Researcher: The target is the bacterial ATP synthase epsilon chain.

Target sequence: MKTFQLDIVTPRQLFYSGPAEQLSFQSVDGSYGVLPGHEPTLTALSEGEVSFVVDGEWRYAVTSDGFVEIMPGYVRMLTMAAVRPEDIDAQRAQRAKERAQEQLKHQQNQQDYFRSQAALARALTRLKYARRKSS

Starting minibinder sequence: MEEEEEEEIIEGLAALTEIDDPEVLIKVLKALAKKAKGNPRLQKIIKIVLKVIKKNKDSDSEDLREFIKYAIKFL

Modeller: None of these binders has been made or tested; structures and binding effects alike are predictions.

Researcher: What is the expected binding outcome of V49L in the binder?

Modeller: Probably unchanged binding, so the starting design stays. Val49, in helix 3, only grazes the target's Phe67, and the longer leucine rests against it. However, binder Arg41 loses its salt bridge to target Glu69, and binder Lys55 its packing against target Asp65, which may cancel the gain.

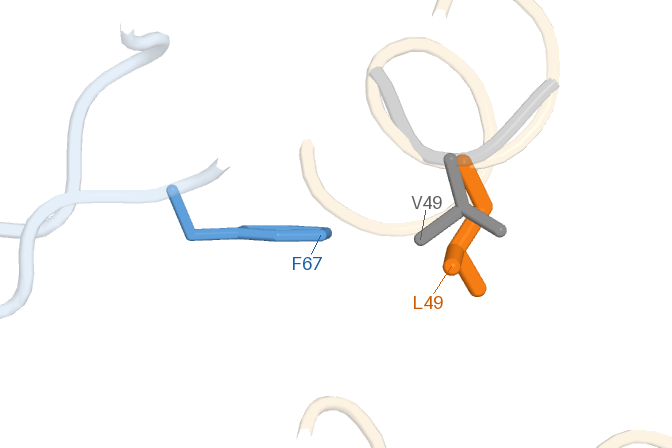
V49L beside target Phe67, with the old side chain gray, the new one orange and the target blue. These views use one predicted model apiece and draw its polar contacts as dashes; a bond that most other predictions lack is treated as absent in the text.

Researcher: Does S59E damage the interface?

Modeller: No, predicted binding holds about level, and the substitution is not kept. Ser59, in a binder loop, brushes target Met80, whereas glutamate forms salt bridges with target Arg95 and Arg99. Exposed charge pairs often barely repay the cost of shedding water, which may apply here.

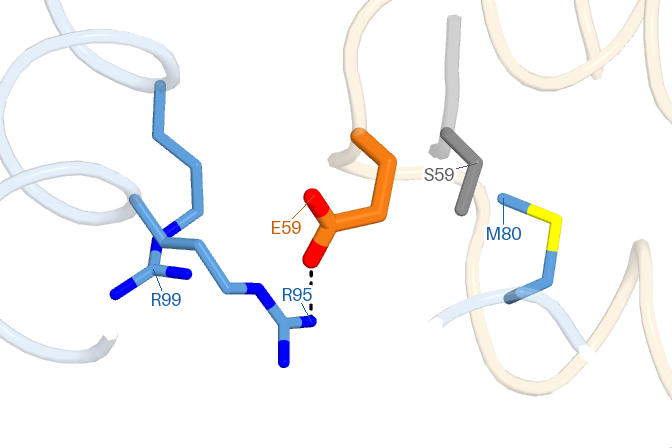
S59E with target Met80, Arg95 and Arg99.

Researcher: Any binding penalty from E8I?

Modeller: None is predicted, and no bonus either, so the starting design remains. Neither glutamate nor isoleucine at this helix 1 position keeps up a contact with the target.

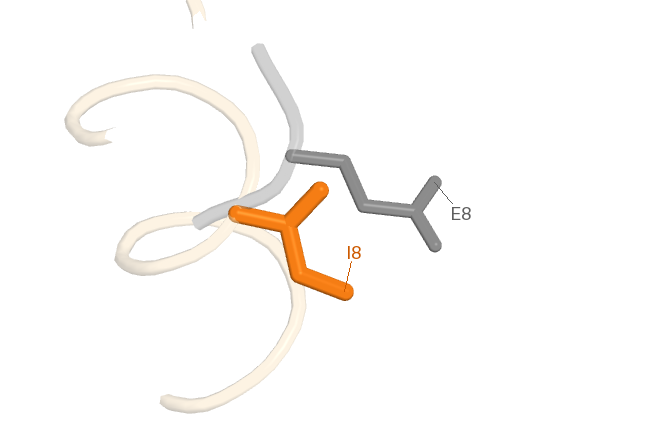
E8I, with no target residue near enough to draw.

Researcher: Does E8I/Y70L tend to improve or spoil binding?

Modeller: It improves predicted binding greatly, and this candidate becomes the best design so far. In helix 4, Leu70 lies against target Val9 and Leu78, as tyrosine did, while Ile8 only skims target Lys133. Binder Val28 gains packing against target Leu120, and binder Ser61 a hydrogen bond to target Glu102. Since E8I alone changes little, Y70L probably drives the gain, alone or together with Ile8. Leucine may fit that aliphatic patch better than a bulky phenol.

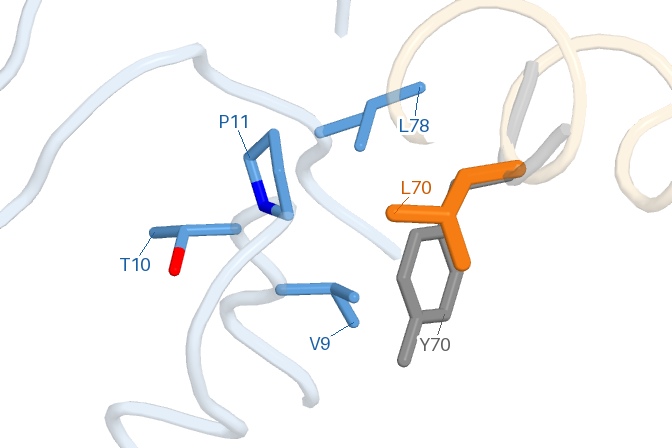
Y70L with target Val9, Thr10, Pro11 and Leu78.

Researcher: With both carried forward, what should we expect from V28I/I45E?

Modeller: Diminished binding is predicted, so the pair is dropped. Ile28, in helix 2, keeps the contact with target Leu120 and adds Ala123. Glu45, in helix 3, still meets target Leu42, but binder Lys44 stops packing there. A charge against that hydrophobic leucine is a plausible cost, though neither substitution is seen alone.

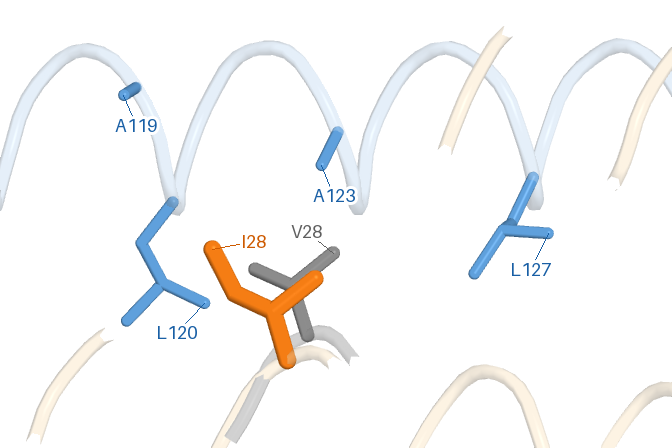
V28I with target Ala119, Leu120, Ala123 and Leu127.

Researcher: Can you tell me whether D63N/F67Y harms the interface?

Modeller: Yes, predicted binding suffers badly. Both sit in helix 4. Neutral Asn63 still touches target Arg12 but gives up aspartate's salt bridges to Arg12 and Arg95. Tyr67 keeps target Leu78, Thr79 and Met80 and adds Pro11, yet brings a hydroxyl into largely nonpolar surroundings. Either could be responsible, and a new salt bridge from binder Lys51 to target Asp65 does not compensate.

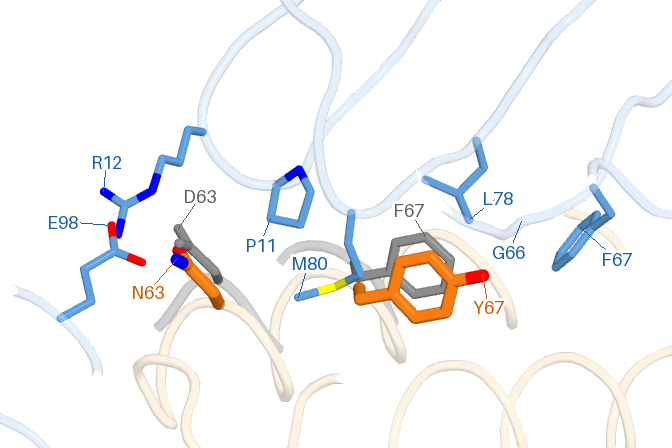
D63N/F67Y with target residues including Pro11, Arg12, Leu78 and Met80.

Researcher: Is there a penalty for E7F/L64Y/E66T/F67L?

Modeller: Yes, a large predicted one. In helix 4, Tyr64 hardly reaches target Met80, where leucine sat snugly, and Leu67 loses target Thr79. Thr66 keeps target Pro11, and position 7 stays off the interface. The binder also loses Ser61's hydrogen bond and Asp63's bridge to target Arg95. Looser packing around Met80 may matter, but the four effects cannot be separated.

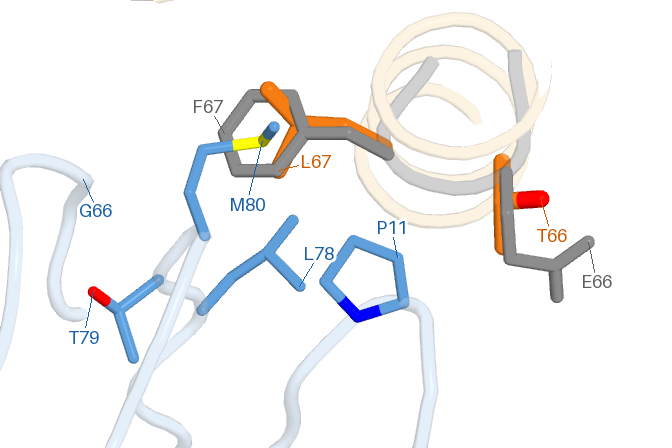
F67L and E66T with target Pro11, Gly66, Leu78, Thr79 and Met80.

Researcher: Would E7F/D21N/K27F/D63E help or hurt?

Modeller: It is predicted to hurt binding. Phe27, in helix 2, has less contact with target Leu120 than lysine had. Otherwise little moves: Glu63 keeps aspartate's partners, loop residue 21 still grazes target Ser116, and Phe7 makes no lasting contact. The contacts offer no clear explanation.

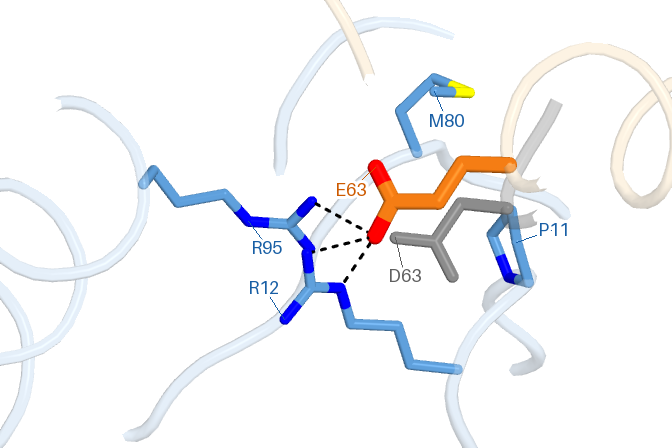
D63E with target Pro11, Arg12, Met80 and Arg95.

Researcher: What is the expected outcome of L32K?

Modeller: Weaker binding, by prediction. Leu32, in helix 2, rests against target Leu127, whereas lysine finds no steady partner. Binder Val24 and Val28 also let go of target Leu120, suggesting that the charge unsettles a small hydrophobic patch.

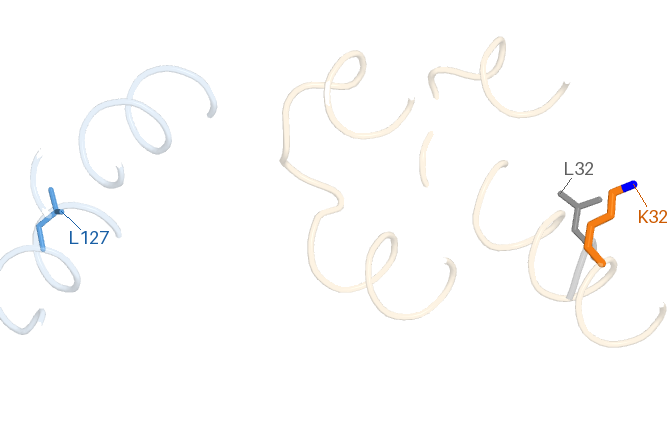
L32K with target Leu127.

Researcher: Does E66V/F67A damage the interface?

Modeller: Yes, binding is expected to suffer severely. Val66 retains the contact with target Pro11, but Ala67 scarcely reaches target Leu78 and Met80, which the phenyl ring covered. The space left by the ring is the likelier cause, although the substitutions come together.

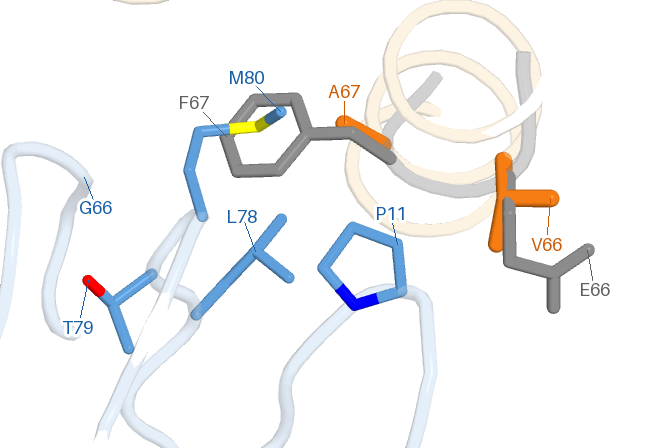
E66V/F67A with target Pro11, Gly66, Leu78, Thr79 and Met80.

Researcher: Any binding penalty from E11Q/F67L?

Modeller: Yes, a heavy one in the predictions. Position 11, in helix 1, has no stable target contact before or after. Leu67 keeps target Leu78 and Met80 but again loses Thr79, and binder Ser61 loses its hydrogen bond. This suggests that hydrophobicity is not enough at binder position 67, and that the ring's size and shape matter.

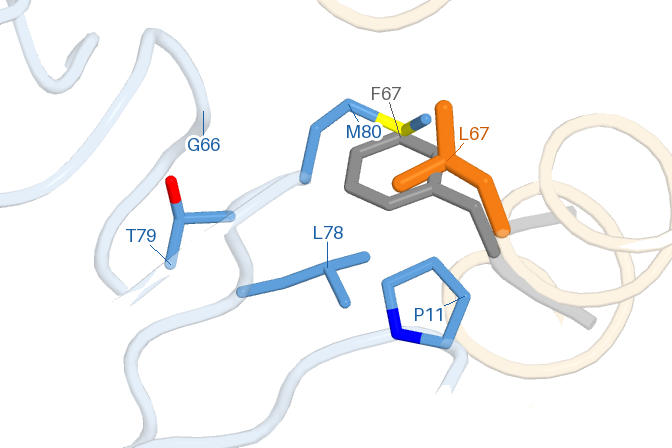
F67L with target Pro11, Gly66, Leu78, Thr79 and Met80.

Researcher: Does R41H tend to improve or spoil binding?

Modeller: It tends to spoil it, as modelled. Arg41, in helix 3, forms a salt bridge with target Glu69, while histidine leans on target Leu42 instead. Being shorter and mostly neutral, it presumably cannot replace that charge pair.

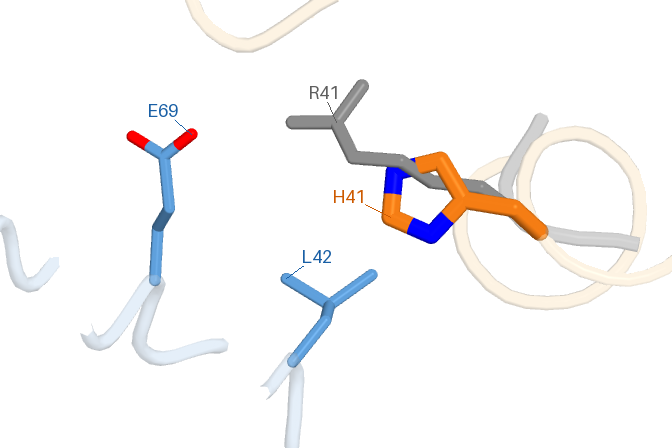
R41H with target Leu42 and Glu69.

Researcher: What should D60W do to binding?

Modeller: It is predicted to diminish it sharply. Asp60, in the loop before helix 4, sits near the like charge of target Glu102. Tryptophan removes that repulsion but makes only glancing contact, while binder Asp58 loses target Arg99 and binder Ser61 loses its bond to Glu102. The broad, rigid ring may displace the loop.

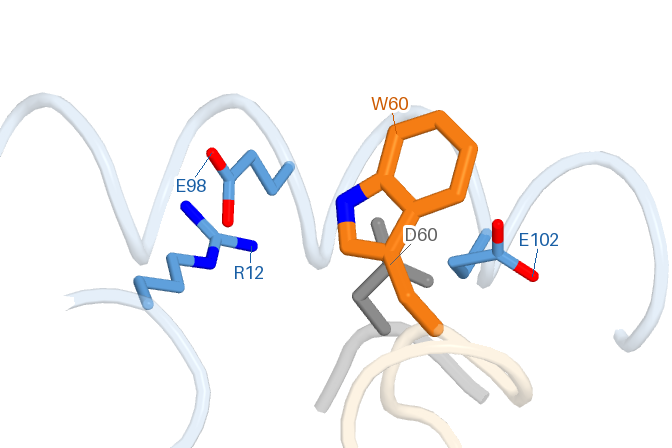
D60W with target Arg12, Glu98 and Glu102.

Researcher: Would N56Y damage the interface?

Modeller: No, it benefits predicted binding and joins the best design so far. Asn56, at the end of helix 3, contacts only target Met80. Tyrosine keeps that, spreads over target Ser64 and Asp65, and hydrogen-bonds to the Asp65 backbone. A ring with a polar tip seems well suited to this partly polar surface.

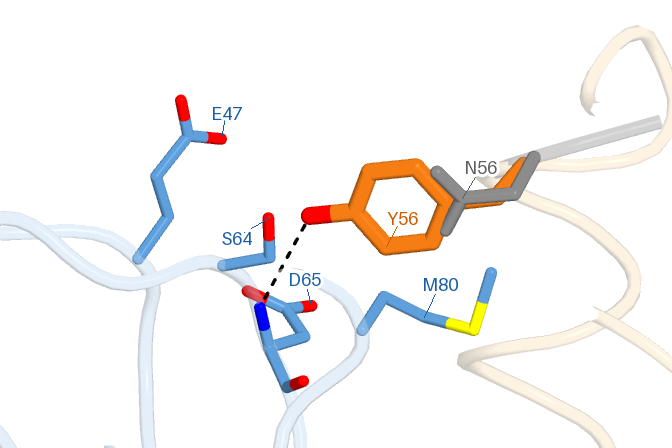
N56Y with target Glu47, Ser64, Asp65 and Met80.

Researcher: Any penalty from V24I/K51H/D60R/S61A?

Modeller: None; it is a predicted bonus, and all four are carried forward. His51, in helix 3, packs against and hydrogen-bonds to target Asp65, which lysine only brushed. Arg60 escapes the repulsion from target Glu102 and lies along Glu98, though near the target's positive Arg12. Ala61 bonds to Glu102 through its backbone, and Ile24 has no steady contact. Binder Phe67 gains target Pro11, while binder Asp63 and Leu64 lose target Arg95 and Met80 respectively. A better match to the acidic residues may explain the gain, but no single substitution can be credited.

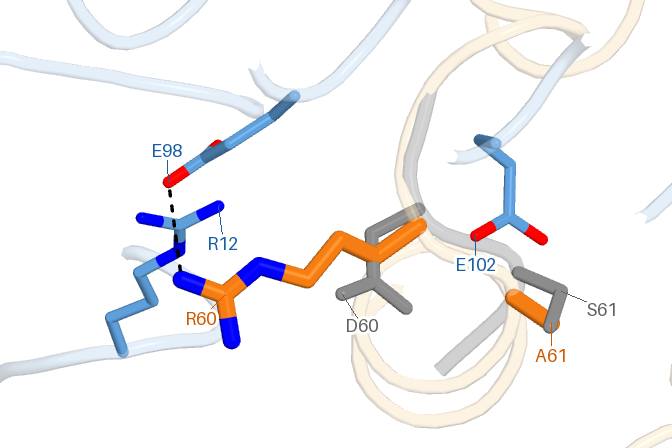
D60R and S61A with target Arg12, Glu98 and Glu102.

Researcher: Does I48V improve or spoil binding?

Modeller: It seems to do neither in the predictions, so Ile48 stays. In helix 3, isoleucine sits against the target's Ala44 and Phe67, and valine against its Gly66 and Phe67. Either branched side chain apparently covers the target's ring adequately.

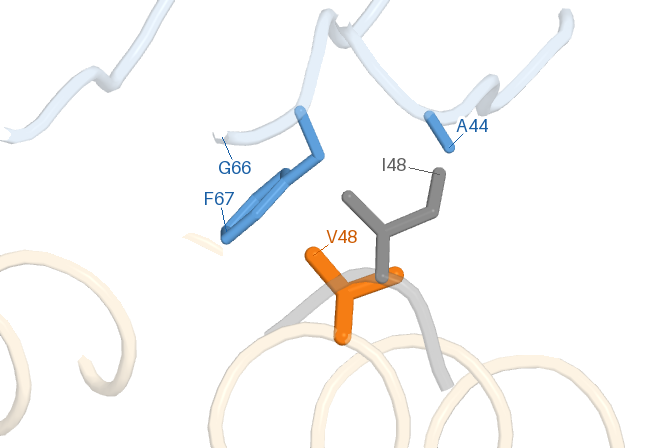
I48V with target Ala44, Gly66 and Phe67.

Researcher: What is the expected outcome of I45F/Y56R/K73E/F74E?

Modeller: Greatly diminished binding is predicted. In helix 4, Glu73 and Glu74 both form salt bridges with target Arg76, but Glu74 loses the ring's contact with target Leu78 and sits near the negative Glu69. Arg56 bridges to target Glu47 and Asp65 but lacks tyrosine's backbone bond, and binder His51 loses Asp65. Phe45 adds contact with the target's Phe67. The new charge pairs apparently cannot offset the losses, though the blame cannot be divided.

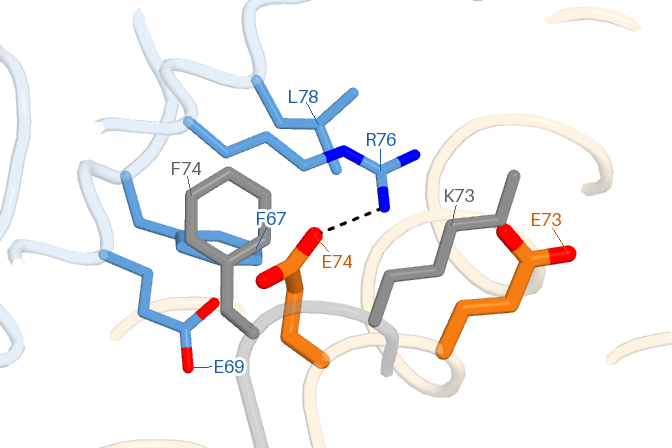
K73E and F74E with target Phe67, Glu69, Arg76 and Leu78.

Researcher: Does I24V/K55P/Y56H/K57I harm the interface?

Modeller: Yes, modelled binding suffers greatly. Pro55 gives up lysine's salt bridges to target Glu47 and Asp65, and proline may also distort helix 3. His56 keeps target Met80 and hydrogen-bonds to Ser64, but both it and binder His51 lose Asp65. Val24 picks up target Leu120, and loop residue 57 stays clear of the target. The losses around Asp65 are a plausible shared cause.

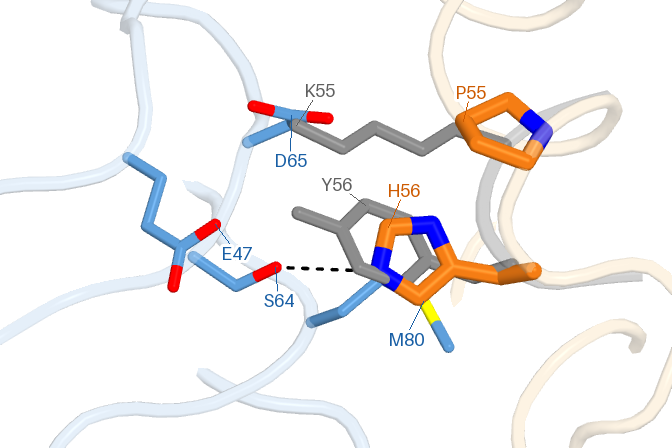
K55P and Y56H with target Glu47, Ser64, Asp65 and Met80.

Researcher: Which design is best overall?

Modeller: The candidate carrying E8I/V24I/K51H/N56Y/D60R/S61A/Y70L. It is predicted to bind far better than the starting design, and its interface is modelled with confidence.

Final sequence: MEEEEEEIIIEGLAALTEIDDPEILIKVLKALAKKAKGNPRLQKIIKIVLHVIKKYKDSRAEDLREFIKLAIKFL

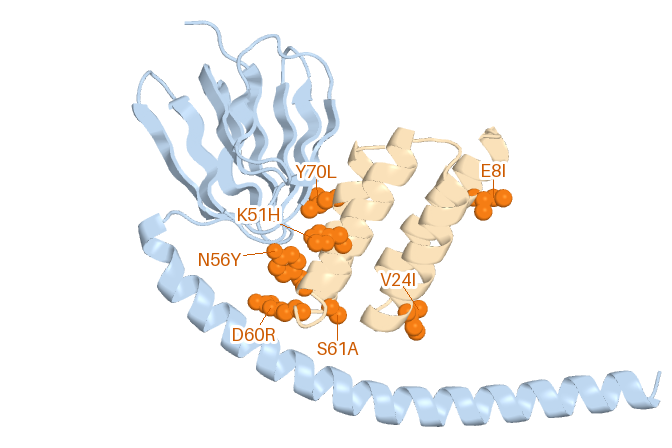
The final complex, with the target pale blue, the binder pale orange and side chains that differ from the start as orange spheres.

Researcher: What does this target want from a binder?

Modeller: The predictions favor a hydrophobic face on helices 3 and 4. At its centre, binder Phe67 covers target Pro11, Leu78, Thr79 and Met80; every candidate replacing it fares far worse, though each carries other substitutions too. Beside it, leucine is favored over tyrosine at binder position 70, and Phe74 covers the target's Phe67 and Leu78. Binder Ile45 meets target Leu42, and position 48 accepts isoleucine or valine.

Around that core, they favor well-placed polar groups: binder Arg41 for target Glu69, and Tyr56 for the target's Ser64 and Asp65. The best design also engages Asp65 through His51 and Lys55, and pairs its Asp63 with target Arg12.

They argue against lysine at binder position 32 and tryptophan at 60 and, less directly, against acidic residues at 45 or 74 and proline at 55. Extra salt bridges are no guarantee of stronger predicted binding, especially when they cost hydrophobic packing.